# Substitutions in an antibody Fv against a RidA family protein

The target was a RidA family protein from Pseudomonadota: MTMPIPSNPPTVSPPVGAYSHVVQVKAGSDLFYIAGQVGLTPEGVLPASLEEQAEQAFANIARILTAEGMTAANLVKLNLYIVMGHPAATVRAARIKALGADIKAASTLVYVPQLVEPKYLVEVEAVAAR

The starting Fv, with each chain numbered sequentially: VH: QVQLQESGPGLVAPSQSLSITCTVSGFSLTSYALNWVRQPPGKGLEWLGMITVSGKTFYNSALKSRLSISKDNSKSQVFLKMNSLHTDDTARYYCARADYAAMAYWGQGTTVTVSS VL: DIVLTQSPASLSASVGETVTITCRASGNVYNALAWYQQKQGKSPQLLVYYTNNLLDGVPSRFSGSGSGTQYSLKINSLQPDDFGSYYCQHLNVPRTFGGGTKLEIK

Computed backbone of the complex, before any changes:
Amino acid sequence: MTMPIPSNPPTVSPPVGAYSHVVQVKAGSDLFYIAGQVGLTPEGVLPASLEEQAEQAFANIARILTAEGMTAANLVKLNLYIVMGHPAATVRAARIKALGADIKAASTLVYVPQLVEPKYLVEVEAVAAR
Amino acid sequence: QVQLQESGPGLVAPSQSLSITCTVSGFSLTSYALNWVRQPPGKGLEWLGMITVSGKTFYNSALKSRLSISKDNSKSQVFLKMNSLHTDDTARYYCARADYAAMAYWGQGTTVTVSS
Amino acid sequence: DIVLTQSPASLSASVGETVTITCRASGNVYNALAWYQQKQGKSPQLLVYYTNNLLDGVPSRFSGSGSGTQYSLKINSLQPDDFGSYYCQHLNVPRTFGGGTKLEIK
């Protein structure tokens, strides 16, 4: 198993949060492209609040990683999409709860006008490697 | 409800092979990876290895040459094989399902004694 | 392979006391660390995953903390049900357990 290699080149200002500027994946690694996860439970239930949806979306990422023998340390890239008007801090807290505080993945967080269904408040997609 | 149950030989002679079956219910082996752990009498836990949903296996580095993990998804069974047994392999053997990479569900374990 | 060193190996304490068990890793485990409780004659039970996340149903008197190579499990206001053995485990493959801490009633 080969872990992704995070780094922060000193010629760029330090990360302002829990992420790395660059994550290198070595040749010969298995790459896992993880489809966007919304706050649906395994039973197909969608919680109403942003907090619960974000916790569930990241829990879904963690469960997918576990199924293939990975942890959050195997994450290469996270993309977080939050519906405008909802606090990003709540989504970051949910990420820490599900994936731990020491996340080294490269990360992009953006606000969007709407996800594919209006009831979805957050979506998280990921790339992992091992 | 999630259940895991180990079934093994009980007593095995040194130099022989150990085979243990973990039978699961309440979930599918196409959805969850499975881990093997052992515990010698009066001692701590030792992770042996795992098999992923896709069938990829990972092993404890010190034991890798003697271990083989396989599964049959249709029978809901995971198999542990260990070759060239020593008396030091006497232990309780567990299978466990991981959630968040941590082992949230454990079988009751089965005791294997390696003795002449 | 990552080696986990737990301390202390054994600990005596009274009901109502607060105890802390430590787990030191030989390399960075990226917060991928779990804590288990095992009562004599029983299977291990997961308490904490990813350093500080309590499994549902675990009493809030349990808390985990740490980063990098240094991790702790704290048990506030010990109850009779809390006595037993405790193990840390890092969750990156290949996984390893700490040597265990036996928590005994004083």
């Amino acid at each position: 198993m080969t872990m992704p290699i995070p780094s922060n080149p000193p010629t760029v200002s330090p990360p302002v949060g829990a992420y790395s500027h660059v994550v290198q994946v070595k040749a010969g690694s298995d790459l896992f492209y993880i489809a966007g996860q919304v706050g649906l439970t395994p039973e197909g239930v969608l919680p109403a609040s942003l907090e619960e949806q974000a916790e569930q979306a990241f829990a879904n990422i963690a469960r997918i990683l576990t199924a293939e023998g990975m942890t959050a340390a195997n994450l290469v890239k996270l993309n977080l999409y939050i519906v405008m008007g909802h606090p990003a801090a709540t989504v970051r807290a949910a990420r820490i709860k599900a994936l731990g505080a020491d996340i080294k993945a490269a990360s992009t967080l953006v606000y969007v006008p709407q996800l594919v269904e209006p009831k979805y408040l957050v979506e998280v997609e990921a790339v992992a490697a091992r | 409800q999630v259940q895991l149950q180990e079934s093994g030989p009980g007593l095995v002679a040194p130099s022989q092979s150990l085979s243990i079956t973990c039978t699961v219910s309440g979930f599918s082996l196409t959805s969850y990876a499975l881990n093997w752990v052992r515990q010698p009498p009066g001692k701590g836990l030792e992770w042996l290895g795992m098999i992923t949903v896709s069938g990829k296996t990972f092993y404890n580095s010190a034991l890798k040459s003697r271990l083989s993990i396989s599964k049959d998804n249709s029978k809901s069974q995971v198999f542990l094989k260990m070759n060239s047994l020593h008396t030091d392999d006497t232990a309780r053997y567990y299978c466990a399902r991981a959630d968040y990479a941590a082992m949230a569900y454990w079988g009751q374990g089965t005791t294997v004694t390696v003795s002449s | 392979d990552i080696v986990l060193t737990q301390s202390p190996a054994s600990l005596s304490a009274s009901v109502g006391e607060t105890v802390t068990i430590t787990c030191r890793a030989s390399g960075n485990v990226y917060n991928a660390l779990a804590w288990y409780q095992q009562k004599q004659g029983k299977s291990p039970q997961l308490l904490v995953y990813y350093t500080n996340n309590l499994l549902d149903g675990v009493p809030s008197r349990f808390s985990g903390s740490g980063s990098g190579t240094q991790y702790s499990l704290k048990i506030n206001s010990l109850q009779p049900d809390d006595f037993g053995s405790y193990y840390c485990q890092h969750l990156n493959v290949p996984r390893t357990f700490g040597g265990g801490t036996k928590l005994e009633i004083k």

All structures and effects on binding described here are computed predictions, plausible but never measured.

## Round 1: heavy Phe58 to Val

Heavy Phe58, in CDR-H2, lay against target Met1 and Arg130. With Val in its place, the binder was predicted to bind less tightly, and the starting design was kept.

Val still reached Met1 but not Arg130, and heavy Ala33 lost contact with target Ala67. The aromatic ring probably spanned a gap too wide for Val.

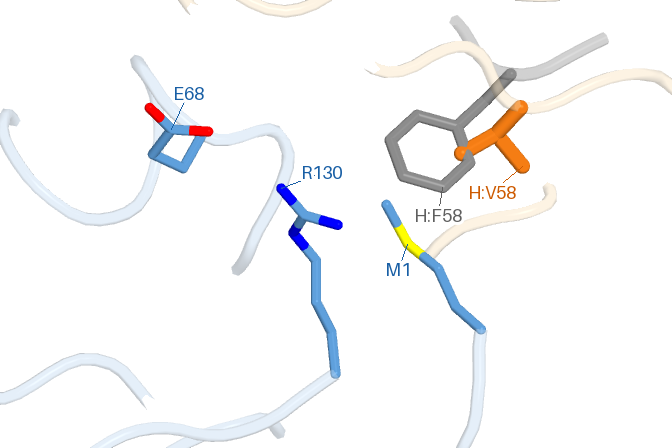
Heavy Phe58 to Val, with the old side chain gray, the new one orange, and target Met1, Glu68 and Arg130 blue. Each close-up shows one of several predicted models, with close polar atoms joined by dashes; some don't hold up in repeat predictions, and the text doesn't count them.

## Round 2: light Tyr50 to Trp

Light Tyr50, in CDR-L2, touched target Thr71, Ala72, Leu99 and Gly100 and hydrogen-bonded to the Ala72 backbone. When Trp was modeled here, it appeared to impair binding severely and was discarded.

Trp touched the same residues but lacked the hydrogen bond, suggesting that a larger ring could not replace the Tyr hydroxyl.

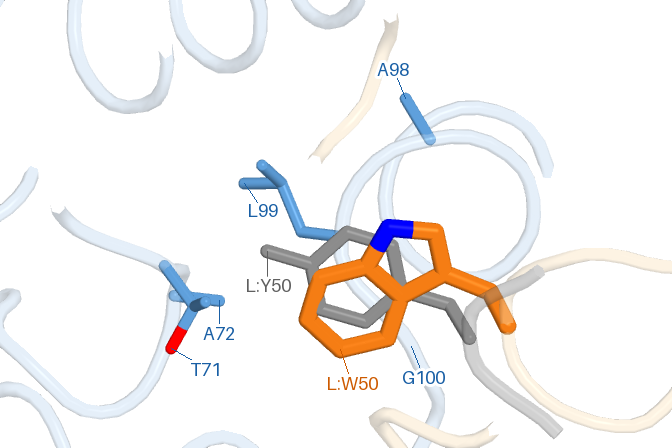
Light Tyr50 to Trp, beside target Thr71, Ala72, Leu99 and Gly100.

## Round 3: heavy Ala101 to Thr and light Tyr50 to Trp

The backbone of heavy Ala101, in CDR-H3, hydrogen-bonded to target Thr66, while light Tyr50 bonded to target Ala72. Applied to the best design so far, the pair strongly disfavored predicted binding and was dropped.

No reliable binding pose emerged. Trp had already been damaging alone, so the effect of Thr remained unclear.

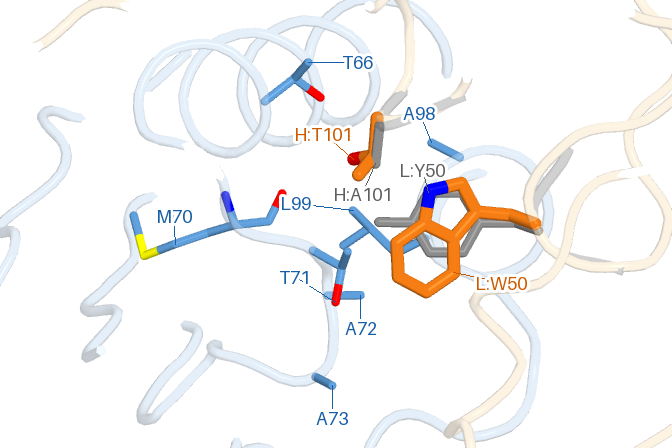
Heavy Ala101 to Thr and light Tyr50 to Trp, overlaid on the earlier pose near target Thr66, Thr71 and Ala72.

## Round 4: heavy Thr52 to Trp and light Val93 to Glu

Heavy Thr52, in CDR-H2, rested against target Glu68, and light Val93, in CDR-L3, against target Met1. Predicted affinity fell sharply, and neither substitution was kept.

The variant could not be placed with confidence. Trp may have crowded Glu68, but its effect was inseparable from that of the new charge on the light chain.

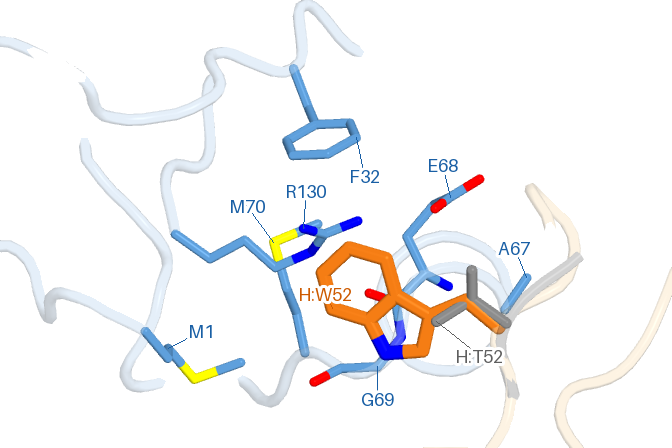
Heavy Thr52 to Trp, overlaid on the earlier pose near target Ala67, Glu68 and Gly69.

## Round 5: heavy Thr52 to Tyr and heavy Ala98 to Asn

Heavy Thr52 contacted target Glu68, whereas heavy Ala98, in CDR-H3, only grazed target Thr66. In the prediction, this variant greatly underperformed the best design so far and was set aside.

Its pose was uncertain. A bulky ring at position 52 was again a possible cause, although Asn could have contributed.

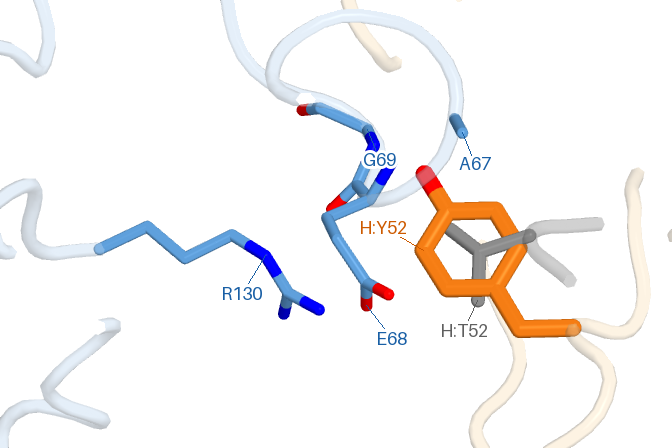
Heavy Thr52 to Tyr, near target Ala67, Glu68 and Gly69.

## Round 6: heavy Val53 to Ile and light Tyr50 to Phe

Heavy Val53, in CDR-H2, touched target Ala67 and Glu68 and shared a backbone hydrogen bond with Ala67. Light Tyr50 bonded to target Ala72. With Ile and Phe, the binder was expected to bind far less tightly, so both were rejected.

No dependable contacts could be read. Phe lacks the hydroxyl, which fitted the explanation from round 2, but Ile might also have disturbed its loop.

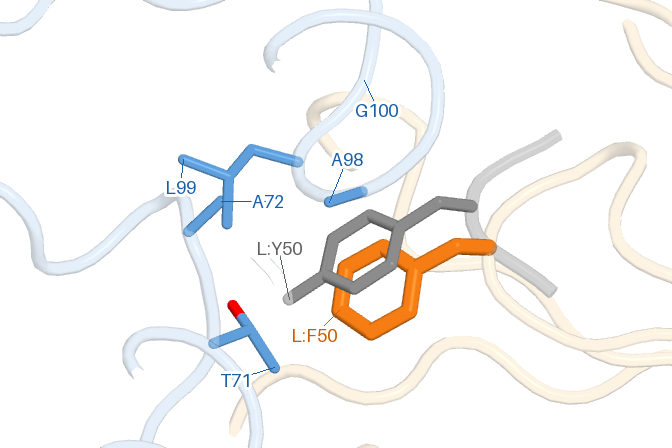
Light Tyr50 to Phe, beside target Thr71, Ala72 and Leu99.

## Round 7: light Leu91 to Val

Light Leu91, in CDR-L3, made only glancing contact with target Thr71. The modeled substitution appeared to leave binding essentially unaffected, and Leu stayed.

Val brushed Thr71 just as lightly, so this side chain probably contributed little directly.

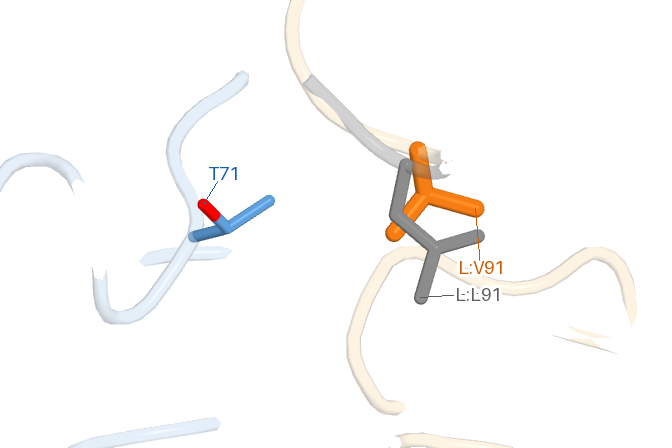
Light Leu91 to Val, near target Thr71.

## Round 8: light Asn31 to Arg and light Val93 to Thr

Light Asn31, in CDR-L1, lay against target Asp102, and light Val93 against target Met1. Together the substitutions strongly disfavored computed binding and were not retained.

Arg might in principle pair with Asp102, but no trustworthy pose supported this, and the contacts offered no explanation.

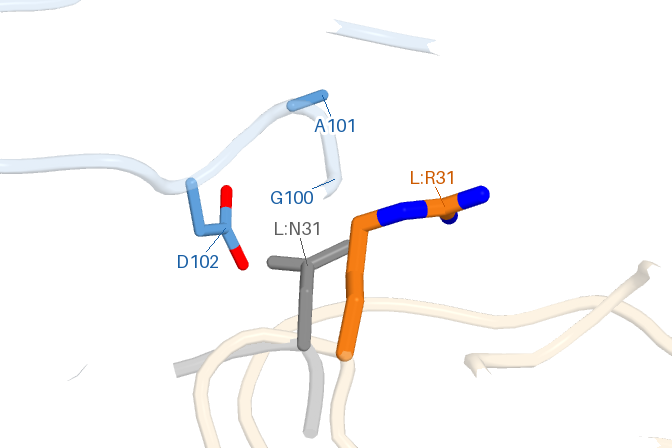
Light Asn31 to Arg, near target Gly100, Ala101 and Asp102.

## Round 9: heavy Ser54 to Ile and light Tyr30 to Ile

Heavy Ser54, in CDR-H2, hydrogen-bonded to target Glu68, and light Tyr30, in CDR-L1, leaned on target Ala73 and Lys104. Predicted affinity dropped steeply, and the pair was discarded.

The binding geometry was unresolved. Ile offers neither a hydroxyl for Glu68 nor a flat ring for packing, and either loss could have mattered.

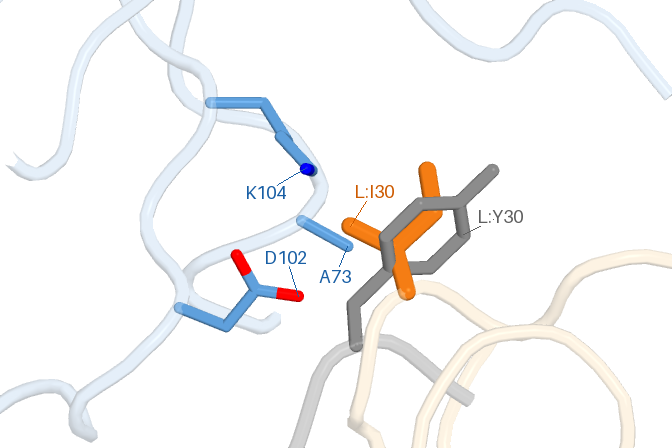
Light Tyr30 to Ile, near target Ala73, Asp102 and Lys104.

## Round 10: heavy Asp99 to Gly and light Asn53 to Asp

Heavy Asp99, in CDR-H3, skimmed target Thr66. Light Asn53, in CDR-L2, touched target Lys97 and hydrogen-bonded to its backbone. The variant was predicted to perform far below the best design so far, which stayed in place.

No convincing pose was found. Asp cannot donate a side-chain hydrogen bond as Asn does, and Gly may have loosened CDR-H3.

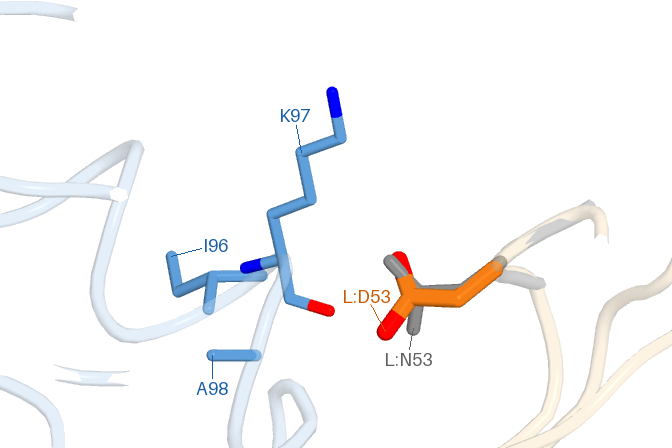
Light Asn53 to Asp, overlaid on the earlier pose near target Ile96, Lys97 and Ala98.

## Round 11: light Tyr49 to Leu and light Asn53 to Asp

Light Tyr49, a framework residue, just reached target Lys97, the partner of light Asn53. With Leu and Asp, the binder was predicted to bind much less tightly, and the starting design was again kept.

The pose was unreliable. The result pointed again to Asp at position 53, although it had not been tested alone.

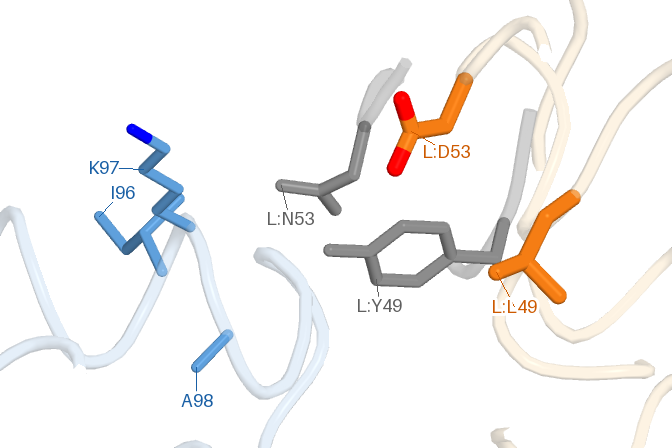
Light Tyr49 to Leu and light Asn53 to Asp, near target Ile96, Lys97 and Ala98.

## Round 12: light Val93 to Gln

Light Val93 rested against target Met1. When Gln was modeled here, it appeared to enhance binding and was carried forward.

Gln kept the Met1 contact and hydrogen-bonded to the backbone of target Gly69. New hydrogen bonds also joined heavy Thr52 to target Glu68 and light Asn31 to the backbone of target Asp102, while some packing against target Ala59, Ala67 and Leu99 was lost. The long, neutral Gln probably supplied a bond that Thr was too short to reach and Glu could not donate, although both had been tried only in pairs.

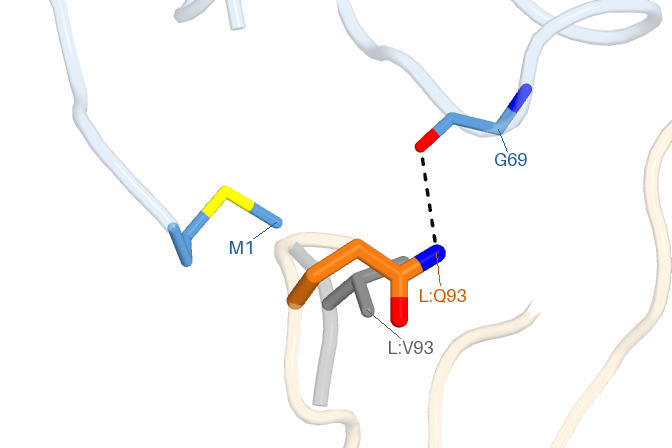
Light Val93 to Gln, beside target Met1 and Gly69.

## Round 13: heavy Ser31 to Lys and heavy Val53 to Gly

Heavy Ser31, in CDR-H1, scarcely met target Ala67, which heavy Val53 held through packing and a backbone hydrogen bond. Applied to the best design so far, the pair strongly disfavored predicted binding and was dropped.

The complex could not be modeled confidently. Gly may have removed packing and made the bonded backbone too flexible, though Lys could share the blame.

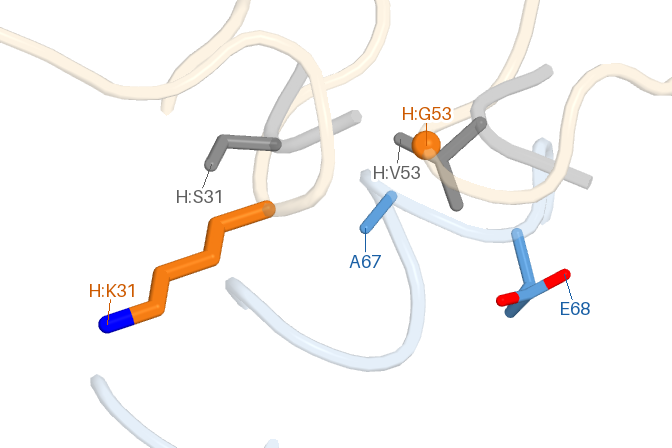
Heavy Ser31 to Lys and heavy Val53 to Gly, near target Ala67 and Glu68.

## Round 14: heavy Thr52 to Tyr

Heavy Thr52 now both touched and hydrogen-bonded to target Glu68. Predicted affinity for the Tyr variant went down sharply, so Thr was retained.

No reliable pose emerged, and this time Tyr alone was responsible. Its ring was probably too large for the space beside Glu68.

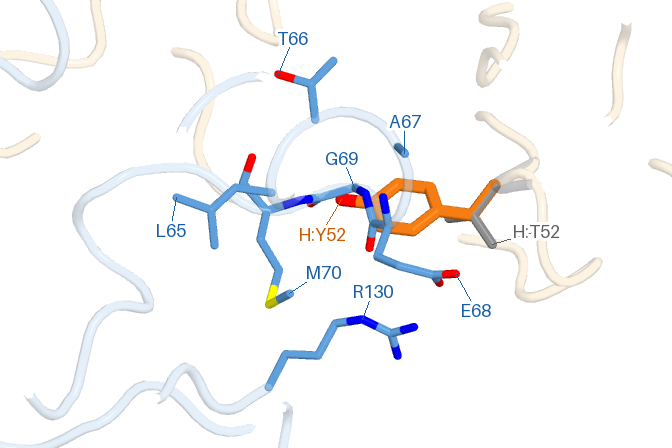
Heavy Thr52 to Tyr, overlaid on the earlier pose near target Ala67, Glu68, Gly69 and Arg130.

## Round 15: heavy Thr52 to Asp

Asp replaced the same Thr and its hydroxyl facing target Glu68. As computed, the variant greatly underperformed the best design so far and was rejected.

Its placement was uncertain. Asp is close to Thr in size, so repulsion from Glu68 was a likelier cause than crowding. The position seemed to need a side chain both small and uncharged.

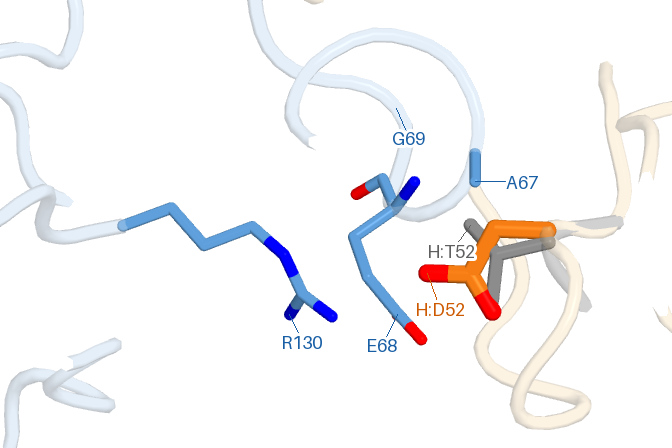
Heavy Thr52 to Asp, overlaid on the earlier pose near target Ala67, Glu68 and Gly69.

## Round 16: heavy Ala104 to Asp and light Asn31 to Ser

Heavy Ala104, in CDR-H3, had no consistent contact with the target, while light Asn31 hydrogen-bonded to the backbone of target Asp102. With Asp and Ser, the binder was predicted to bind more tightly, and both were carried forward.

Ser touched target Gly100 and hydrogen-bonded to target Asp102 and the backbone of target Ala101. Heavy Asp104 made no lasting contact, but target Arg63 gained a salt bridge with heavy Asp99 and a hydrogen bond with heavy Tyr32, and heavy Tyr100 regained target Ala59. The smaller Ser may have let its loop approach, and Asp may have repositioned CDR-H3. Neither could be credited alone.

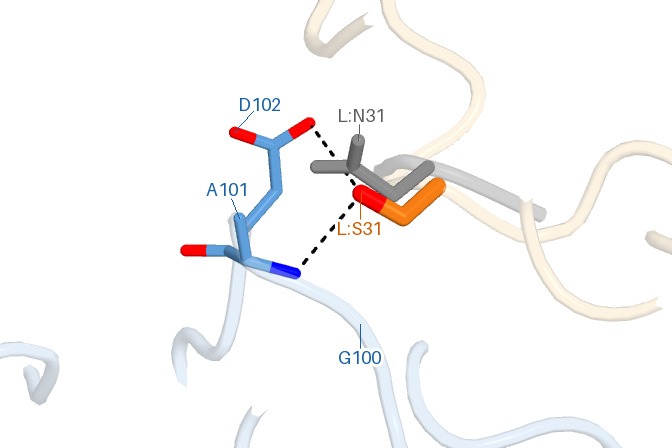
Light Asn31 to Ser, beside target Gly100, Ala101 and Asp102.

## Round 17: light Leu55 to Ala and light Leu91 to Ala

Light Leu55, in CDR-L2, had no stable target contact, and light Leu91 only brushed target Thr71. Modeled together, the substitutions appeared to enhance binding and were kept.

Neither Ala gained contacts. Instead, heavy Ala33 met target Ala67, heavy Val53 met target Glu68, and heavy Tyr100 hydrogen-bonded to the backbone of target Ala98, while light Ser31 lost most of its contacts. Trimming one or both leucines may have let the loops settle differently, but the contacts did not establish how.

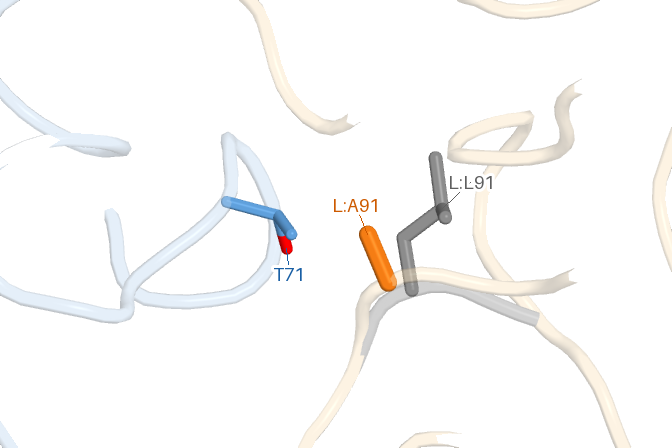
Light Leu91 to Ala, near target Thr71.

## The resulting design

The best design overall combined heavy Ala104 to Asp with light Asn31 to Ser, Leu55 to Ala, Leu91 to Ala and Val93 to Gln. It was predicted to bind far better than the starting design, with a confidently modeled interface.

Its sequence: VH: QVQLQESGPGLVAPSQSLSITCTVSGFSLTSYALNWVRQPPGKGLEWLGMITVSGKTFYNSALKSRLSISKDNSKSQVFLKMNSLHTDDTARYYCARADYAAMDYWGQGTTVTVSS VL: DIVLTQSPASLSASVGETVTITCRASGNVYSALAWYQQKQGKSPQLLVYYTNNLADGVPSRFSGSGSGTQYSLKINSLQPDDFGSYYCQHANQPRTFGGGTKLEIK

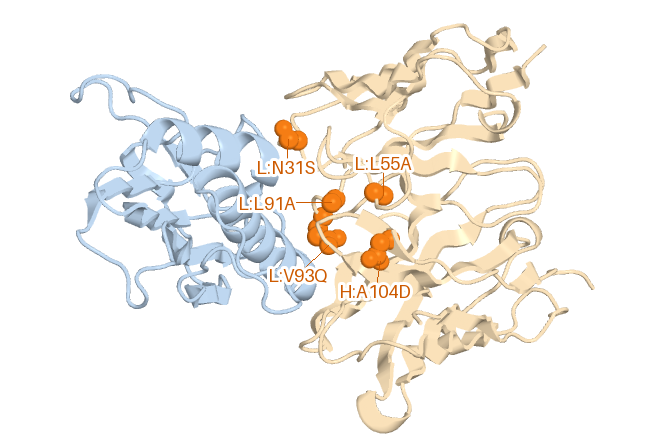
The whole complex, with the target pale blue, the binder pale orange and the substituted side chains as orange spheres.

## What this target wants from a binder

The predictions favored a close fit to the target from Arg63 to Ala72. On the heavy chain, this meant small, neutral hydroxyl residues at 52 and 54 for target Glu68, Val53 against target Ala67, and an aromatic ring at 58 across target Met1 and Arg130. Acidic heavy Asp99 and aromatic heavy Tyr100 engaged the target helix around Arg63, while the CDR-H3 backbone bonded to target Thr66.

On the light chain, they favored Tyr50 with its hydroxyl for the target Ala72 backbone and a long, neutral amide at 93 for the target Gly69 backbone. Light Tyr30 and Asn92 stayed in contact with target Ala73 and Thr71, respectively. Small residues at light 31, 55 and 91 and Asp at heavy 104 were favored only as parts of pairs, and may have acted indirectly.

The clearest things to avoid were bulk or negative charge at heavy 52, Trp at light 50 and a short side chain at heavy 58. Paired substitutions also cautioned, less conclusively, against Asp at light 53 and against changing heavy Val53.